Client: What is the target?

Consultant: It is a GSKIP domain-containing protein from Spathaspora, possibly just one domain of it.

Client: Here is the target sequence: MDIDTQVYELTTIHKEYESFFPQCQLKLGNVSVAARSYSDNGELLPASKDNYIYIQTQEGIDLKVSVELRGWYQLGAPKKSYETFEGFMQAVSPSFQVKFGDELSNKLLQVLQQS

And here is the starting design, a 70-residue minibinder: SRRRIRRLIRLLKRWFRRVLLLGDIYTMKPVIKKVDKYRGEDPDKKYTKKELERKIEELIEILEEIEENL

In silico complex, binder last:
């Protein structure tokens, strides 16, 4: 996975789930406003561990979550990866399971009631 | 507004498609229970994994139909 794809995935998830958590911060260590996606040799940079989402869950769990080709994983515990961010969060956070189900149900019912 | 509803539909379809990639779709039981209750169906009906996946696929189809008719 290249760094551009990684940053896009992290940014998208951060925007989508920012309100689910007491804290949810996008951390981009290798990308700035002048975005450097290329090495000094002009090659596209690979995904970096310096790019992640910091999450503090409602139950007080602190997570640094990143994504690579193999999937979503926690920094410092990279052995297990998940195909989706939701799969990862549901495995580690009971409060996320409840919040996701509630948000999904509420939004779905809004659509069904208005149609 | 139609724009707000269209945006909700696109988000819901994206969430449901991600849900179908979960290793354990049983996490969707509370959602299906609420939908069944809303429709006047038995909210305590038990579903197999395959039945839950089919219910989610049907919800995606319903959302697509609603979106087309906005």
């Amino acid at each position: 996975m290249d760094i551009d794809t990684q940053v896009y995935e992290l940014t998208t998830i951060h925007k989508e789930y920012e309100s689910f958590f007491p804290q949810c911060q996008l951390k981009l260590g290798n990308v700035s406003v002048a975005a450097r996606s290329y090495s000094d040799n002009g090659e596209l940079l690979p995904a970096s561990k310096d790019n992640y989402i910091y999450i503090q869950t409602q139950e007080g769990i602190d997570l640094k979550v990143s994504v690579e080709l193999r999937g979503w994983y926690q920094l410092g515990a990279p052995k297990k990866s998940y195909e989706t961010f939701e799969g990862f969060m549901q495995a580690v956070s009971p409060s996320f399971q409840v919040k996701f189900g509630d948000e999904l149900s509420n939004k779905l019912l809004q659509v069904l009631q208005q149609s | 507004s139609r724009r707000r509803i269209r945006r909700l539909i696109r988000l819901l379809k994206r969430w449901f498609r991600r849900v179908l990639l979960l290793g354990d779709i049983y996490t969707m039981k509370p959602v299906i229970k609420k939908v069944d209750k809303y429709r006047g169906e038995d909210p305590d009906k038990k579903y197999t994994k395959k039945e839950l996946e089919r219910k989610i696929e049907e919800l995606i189809e319903i959302l697509e139909e609603i979106e087309e008719n906005l």

Where does it sit?

Consultant: Its three helices lie mainly against a target helix bearing Phe100, Leu104, Leu108 and Val111, with acidic Glu16 and Glu86 to one side. All structures and binding effects here are computed, and only experiments could confirm them. We compare each design with the parent, the best binder so far by prediction.

Client: What does Leu8→His + Ile62→Val do to the starting design?

Consultant: It is expected to be a much weaker binder. Leu8 rests against the target's Lys107 and Val111. The more polar histidine keeps Lys107 and hydrogen-bonds to Gln110 but leaves Val111. Binder position 62 only grazes the target's Leu112 either way. Lost hydrophobic contact may matter, but the swaps cannot be judged separately.

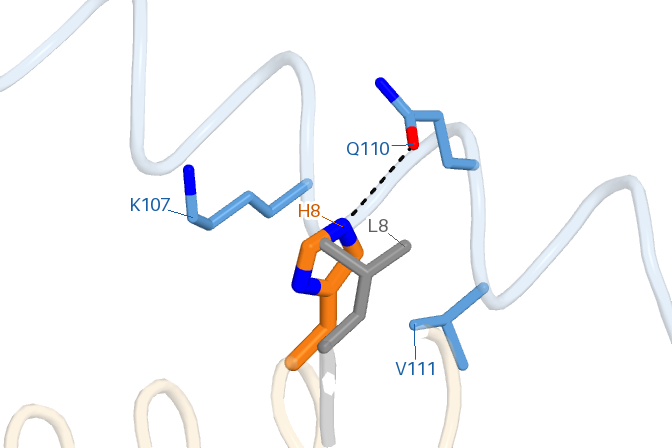
Leu8→His near the target's Lys107, Gln110 and Val111, with the old side chain gray, the new one orange and target residues blue. Only one of the repeated predictions is pictured each time, with dashes for its possible hydrogen bonds; the discussion ignores those that don't recur across predictions.

Client: What about Leu12→Met?

Consultant: This design is far less likely to bind, by the model. Leu12 nestles among the target's Leu104, Lys107, Leu108 and Val111. With methionine, no reliable binding arrangement emerges, so there are no new contacts to explain the drop.

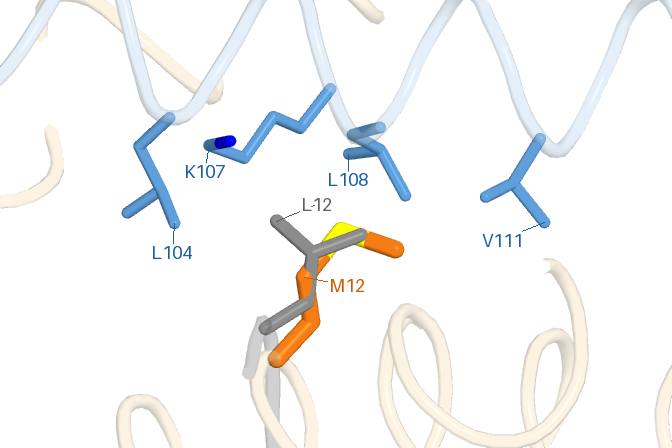
Leu12→Met with the target's Leu104, Lys107, Leu108 and Val111.

Client: And Arg18→Met?

Consultant: The swap is predicted to destabilize the complex severely. Arg18 forms salt bridges with the target's Glu16 and Glu86, whereas methionine lies against Glu86 and Gln90. The whole binder shifts, rearranging its first helix's contacts, which may be the real cost.

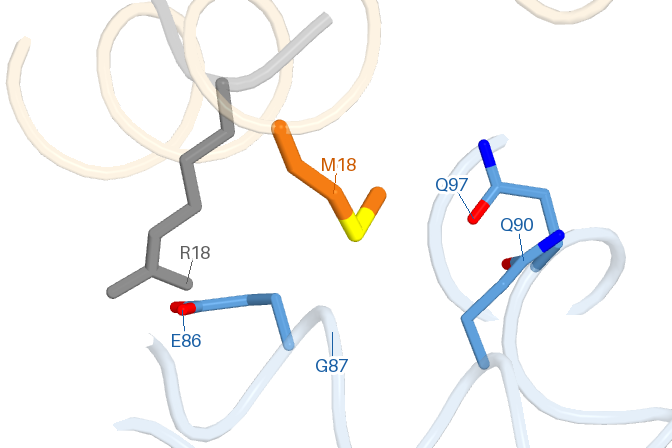
Arg18→Met near the target's Glu86, Gly87, Gln90 and Gln97, with the old binder laid onto the new pose.

Client: How does Arg18→Ile compare?

Consultant: It is predicted to boost binding, and this design becomes the parent. Isoleucine also gives up the salt bridges, yet stays against the target's Glu86 without that shift, so the bridges seem dispensable. Its compact, branched shape may fit better than flexible methionine, though no new contact explains the gain.

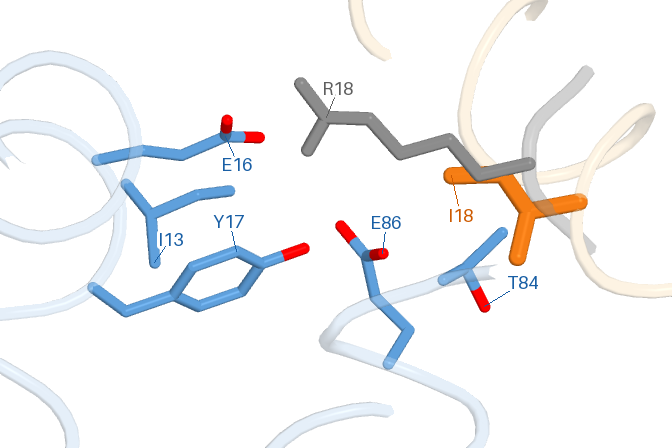
Arg18→Ile near the target's Glu16, Tyr17, Thr84 and Glu86.

Client: What happens with Phe16→Met?

Consultant: Predicted binding is about the same, so the parent stays. The binder's Phe16 touches the target's Leu104 and Leu108, while methionine reaches only Leu104. The ring appears optional.

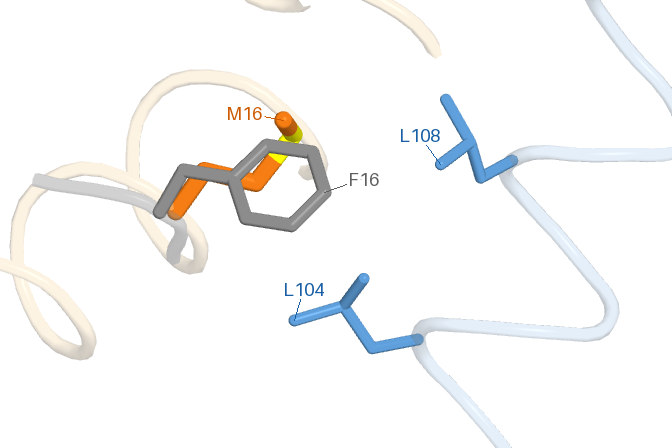
Phe16→Met beside the target's Leu104 and Leu108.

Client: And Leu21→Lys + Pro30→Val?

Consultant: This is expected to be a stronger binder, and both swaps pass into the new parent. Leu21 hardly reaches the target's Glu83 and Thr84, but lysine forms a salt bridge with Glu83. Pro30 has no lasting target contact, and valine just brushes Gly101, Asp102 and Ser105. The binder's Tyr26 also gains the target's Gln97 and Val98, and its Thr27 gains Phe100. Charge pairing could help, as could removing a proline from a helix; neither swap can take sole credit.

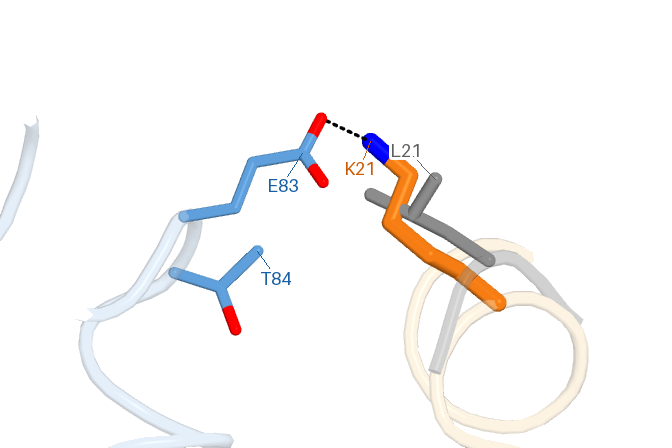
Leu21→Lys beside the target's Glu83 and Thr84.

Client: What does Val30→Gly do?

Consultant: It is predicted to leave binding about level, and we keep valine. Glycine retains only a faint touch on the target's Ser105, suggesting that valine's light contacts contribute little.

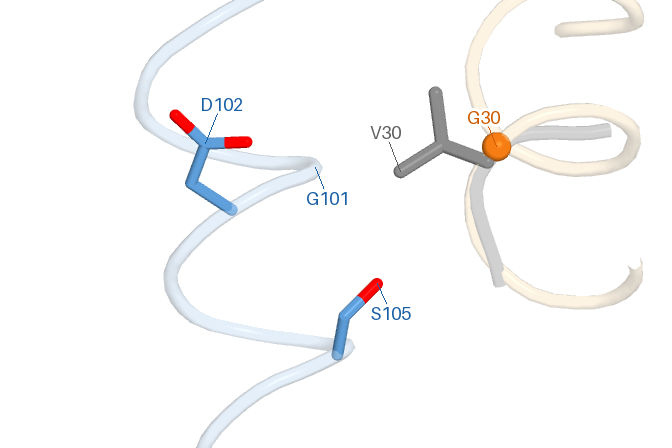
Val30→Gly near the target's Gly101, Asp102 and Ser105.

Client: How about Val19→Leu + Leu22→Phe?

Consultant: The pair is predicted to diminish binding, so it is dropped. Val19 sits against the target's Phe100, while leucine merely skims Leu104. Leu22 meets the target's Glu86 and Gly87, but phenylalanine keeps only Gly87. The binder's Asp24 also loses its hydrogen bonds to Gln90 and Gln97. Either larger side chain may be crowding this region.

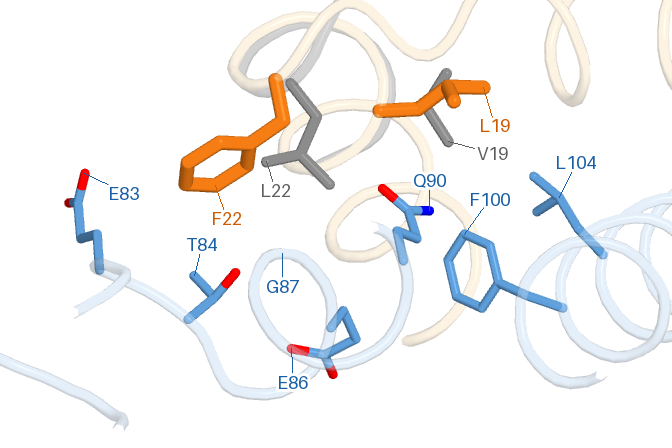
Val19→Leu + Leu22→Phe near the target's Glu86, Gly87, Gln90, Phe100 and Leu104.

Client: What of Leu12→Ile + Trp15→Arg?

Consultant: The design is about as likely to bind, by the model, and the parent stands. Isoleucine keeps leucine's contacts with the target's Lys107, Leu108 and Val111 and adds Leu104. Trp15 hydrogen-bonds to the target's Glu16 and Tyr17 and spreads over a broad patch including Phe20, Phe100 and Leu104. Arginine covers less, but its long chain still meets Tyr17, Phe100 and Leu104, and a salt bridge with Glu16 may compensate.

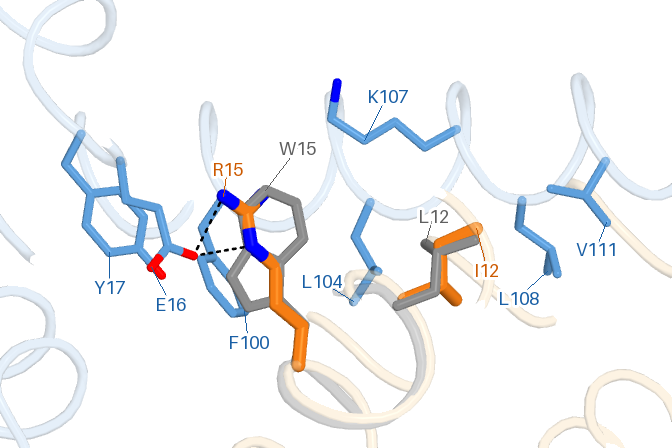
Leu12→Ile + Trp15→Arg among the target's Glu16, Tyr17, Phe100, Leu104, Lys107, Leu108 and Val111.

Client: And Phe16→Leu?

Consultant: No real change in binding is predicted, so phenylalanine stays. Like methionine, leucine holds the target's Leu104 and releases Leu108, which other binder leucines still cover.

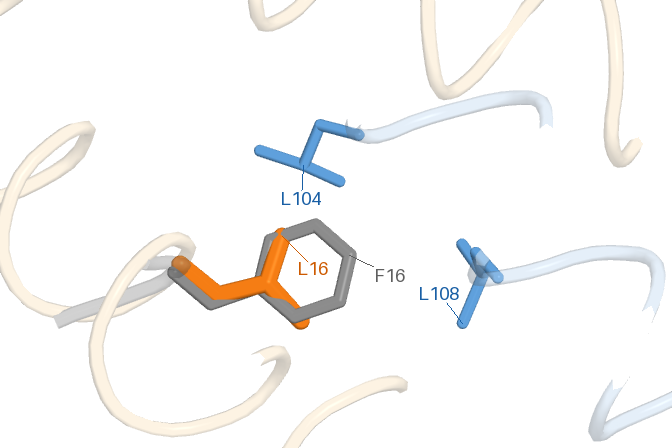
Phe16→Leu beside the target's Leu104 and Leu108.

Client: What comes of Val30→Lys?

Consultant: It is expected to bind much like the parent, which remains. Where valine only brushes the surface, lysine meets the target's Gly101, forms a salt bridge with Asp102 and hydrogen-bonds to the Val98 backbone. The binder's Lys34 loses its hydrogen bond to Ser105, however, and exposed polar contacts often add little because water competes for them.

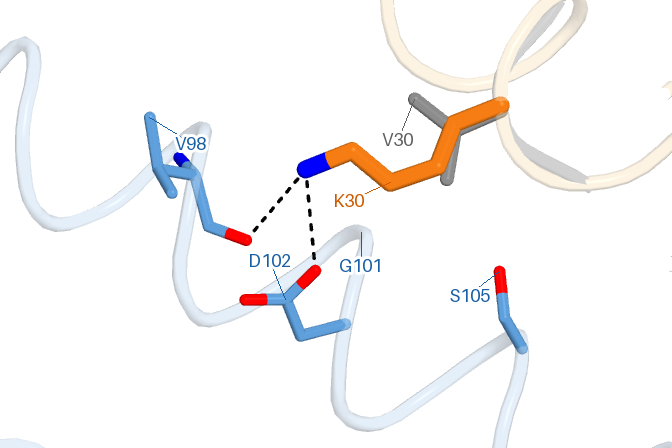
Val30→Lys near the target's Val98, Gly101, Asp102 and Ser105.

Client: How does Leu22→Ile fare?

Consultant: The complex is predicted to be about equally stable, so the swap is not adopted. These similarly sized side chains both lie against the target's Glu86 and Gly87.

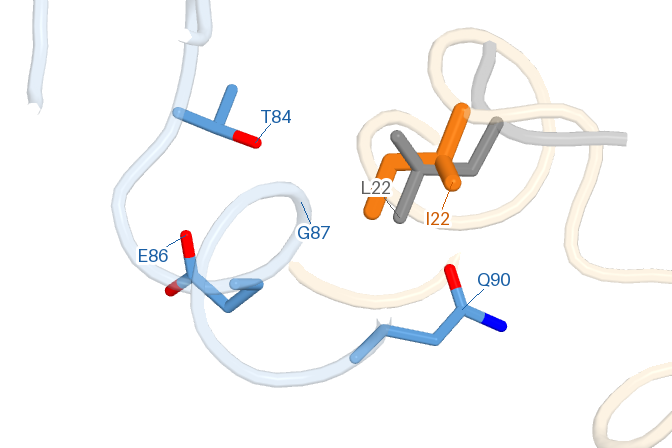
Leu22→Ile near the target's Thr84, Glu86, Gly87 and Gln90.

Client: And Tyr26→Phe?

Consultant: Predicted binding hardly moves, and tyrosine stays. Either ring rests on the target's Gln97 and Val98, so the hydroxyl seems unnecessary.

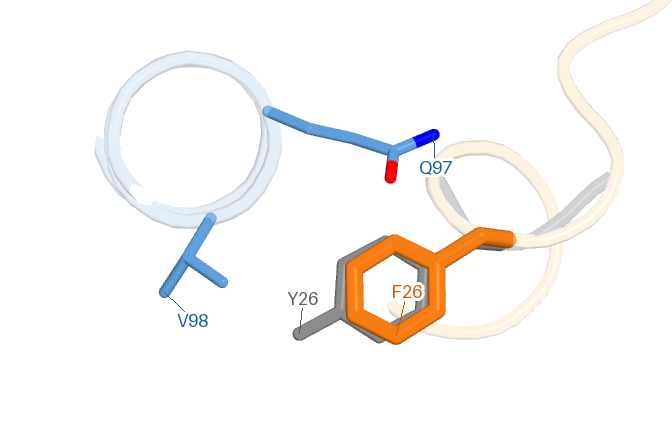
Tyr26→Phe beside the target's Gln97 and Val98.

Client: What about Leu8→Trp?

Consultant: By the model, binding is no more or less likely, and the parent is unchanged. Tryptophan keeps leucine's contacts with the target's Lys107 and Val111 and adds Gln110, while the binder's Ile66 loses Val111. There appears to be room for bulk, without any reward.

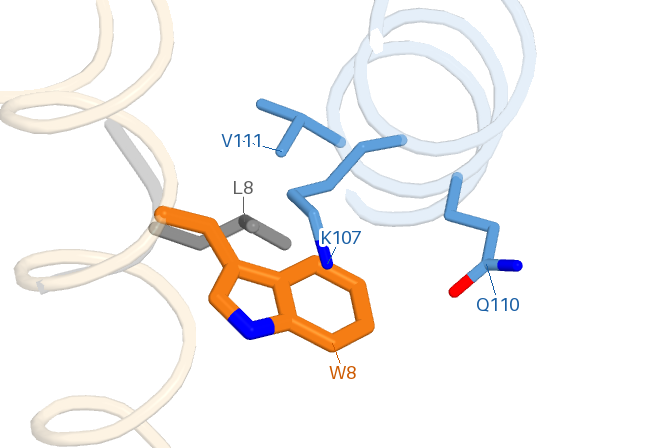
Leu8→Trp near the target's Lys107, Gln110 and Val111.

Client: And Leu12→Tyr?

Consultant: It is predicted to diminish binding sharply, so leucine stays. Tyrosine still touches the target's Lys107 and Val111 but loses Leu108. The binder's Leu8 comes away from Lys107 and Val111, and its Leu11 from Lys107. The large, polar-tipped ring probably fits poorly and props the helix off the surface.

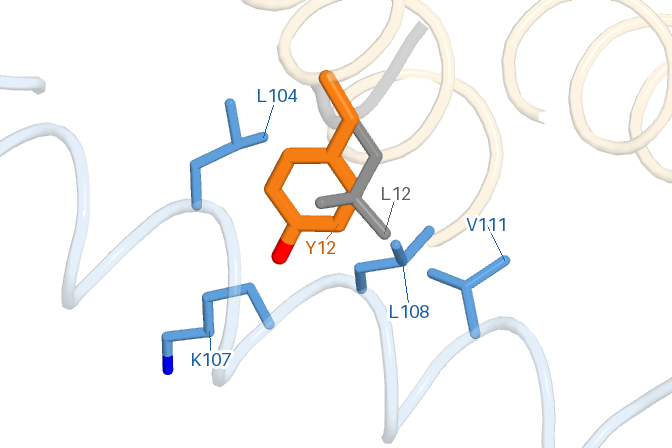
Leu12→Tyr among the target's Leu104, Lys107, Leu108 and Val111.

Client: What does Leu12→Met + Phe16→Ile give?

Consultant: This is expected to be neither a stronger nor a weaker binder, and it is not carried forward. Methionine keeps leucine's contacts and adds the target's Leu104, while isoleucine keeps Leu104 but loses Leu108. Methionine's earlier poor showing thus seems to depend on context: either the smaller neighbor or the improved parent might accommodate it.

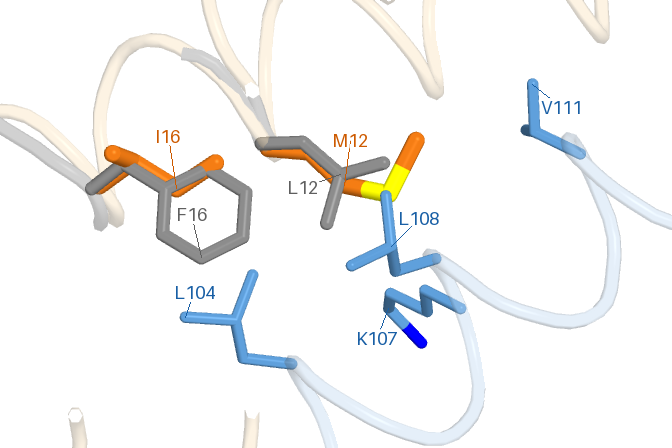
Leu12→Met + Phe16→Ile among the target's Leu104, Lys107, Leu108 and Val111.

Client: How about Trp15→Arg + Phe16→Leu?

Consultant: Again the predicted stability is similar, and the parent holds. Arginine trades tryptophan's hydrogen bonds and broad coverage for salt bridges with the target's Glu16 and Glu103, still touching Tyr17, Phe100 and Leu104. Nearby Lys107 shares its positive charge, which may offset some benefit. Leucine again keeps only the target's Leu104.

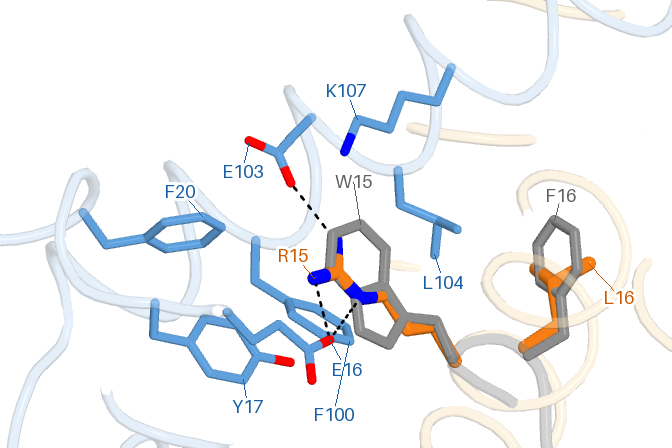
Trp15→Arg + Phe16→Leu near the target's Glu16, Tyr17, Phe100, Glu103, Leu104 and Lys107.

Client: And Leu12→Val?

Consultant: It is predicted to have little effect on binding, so the parent stays. Valine keeps the target's Lys107 and Leu108, exchanging Val111 for Leu104. A smaller aliphatic side chain apparently suffices.

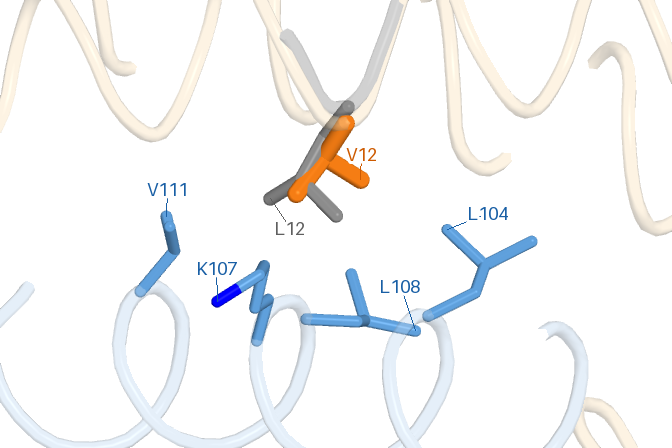
Leu12→Val among the target's Leu104, Lys107, Leu108 and Val111.

Client: Which design is best overall?

Consultant: The one carrying Arg18→Ile + Leu21→Lys + Pro30→Val. It is expected to be a much stronger binder than the start, and its interface is modelled with confidence.

Its sequence is: SRRRIRRLIRLLKRWFRIVLKLGDIYTMKVVIKKVDKYRGEDPDKKYTKKELERKIEELIEILEEIEENL

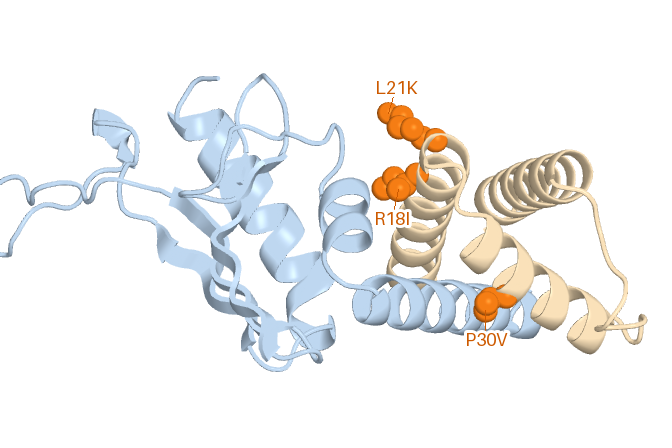
The final complex, with the target pale blue, the binder pale orange and side chains that differ from the start as orange spheres.

Client: So what does this target want from a binder?

Consultant: The predictions favor hydrophobic coverage of its Phe100, Leu104, Leu108 and Val111, supplied by binder positions 8, 12, 15, 16 and 19 with support from the other helices. Position 12 suits a modest aliphatic side chain, with methionine tolerated only in some settings. Position 8 accepts leucine or tryptophan, and 16 takes various hydrophobic residues. At 15, tryptophan or arginine can span the target's acidic and aromatic groups, though arginine appears only in paired swaps.

Toward the acidic edge, the predictions favor isoleucine at binder position 18, leucine or isoleucine at 22, and lysine at 21 facing the target's Glu83, an advantage seen only together with the replacement of Pro30. Position 30 accepts valine, glycine or lysine, and 26 either tyrosine or phenylalanine.

They argue against tyrosine at 12, methionine at 18, enlarging 19 and 22 together, and combining His8 with Val62. Extra contacts alone do not ensure better predicted binding; what seems to matter is side chains that fit while keeping the first helix seated.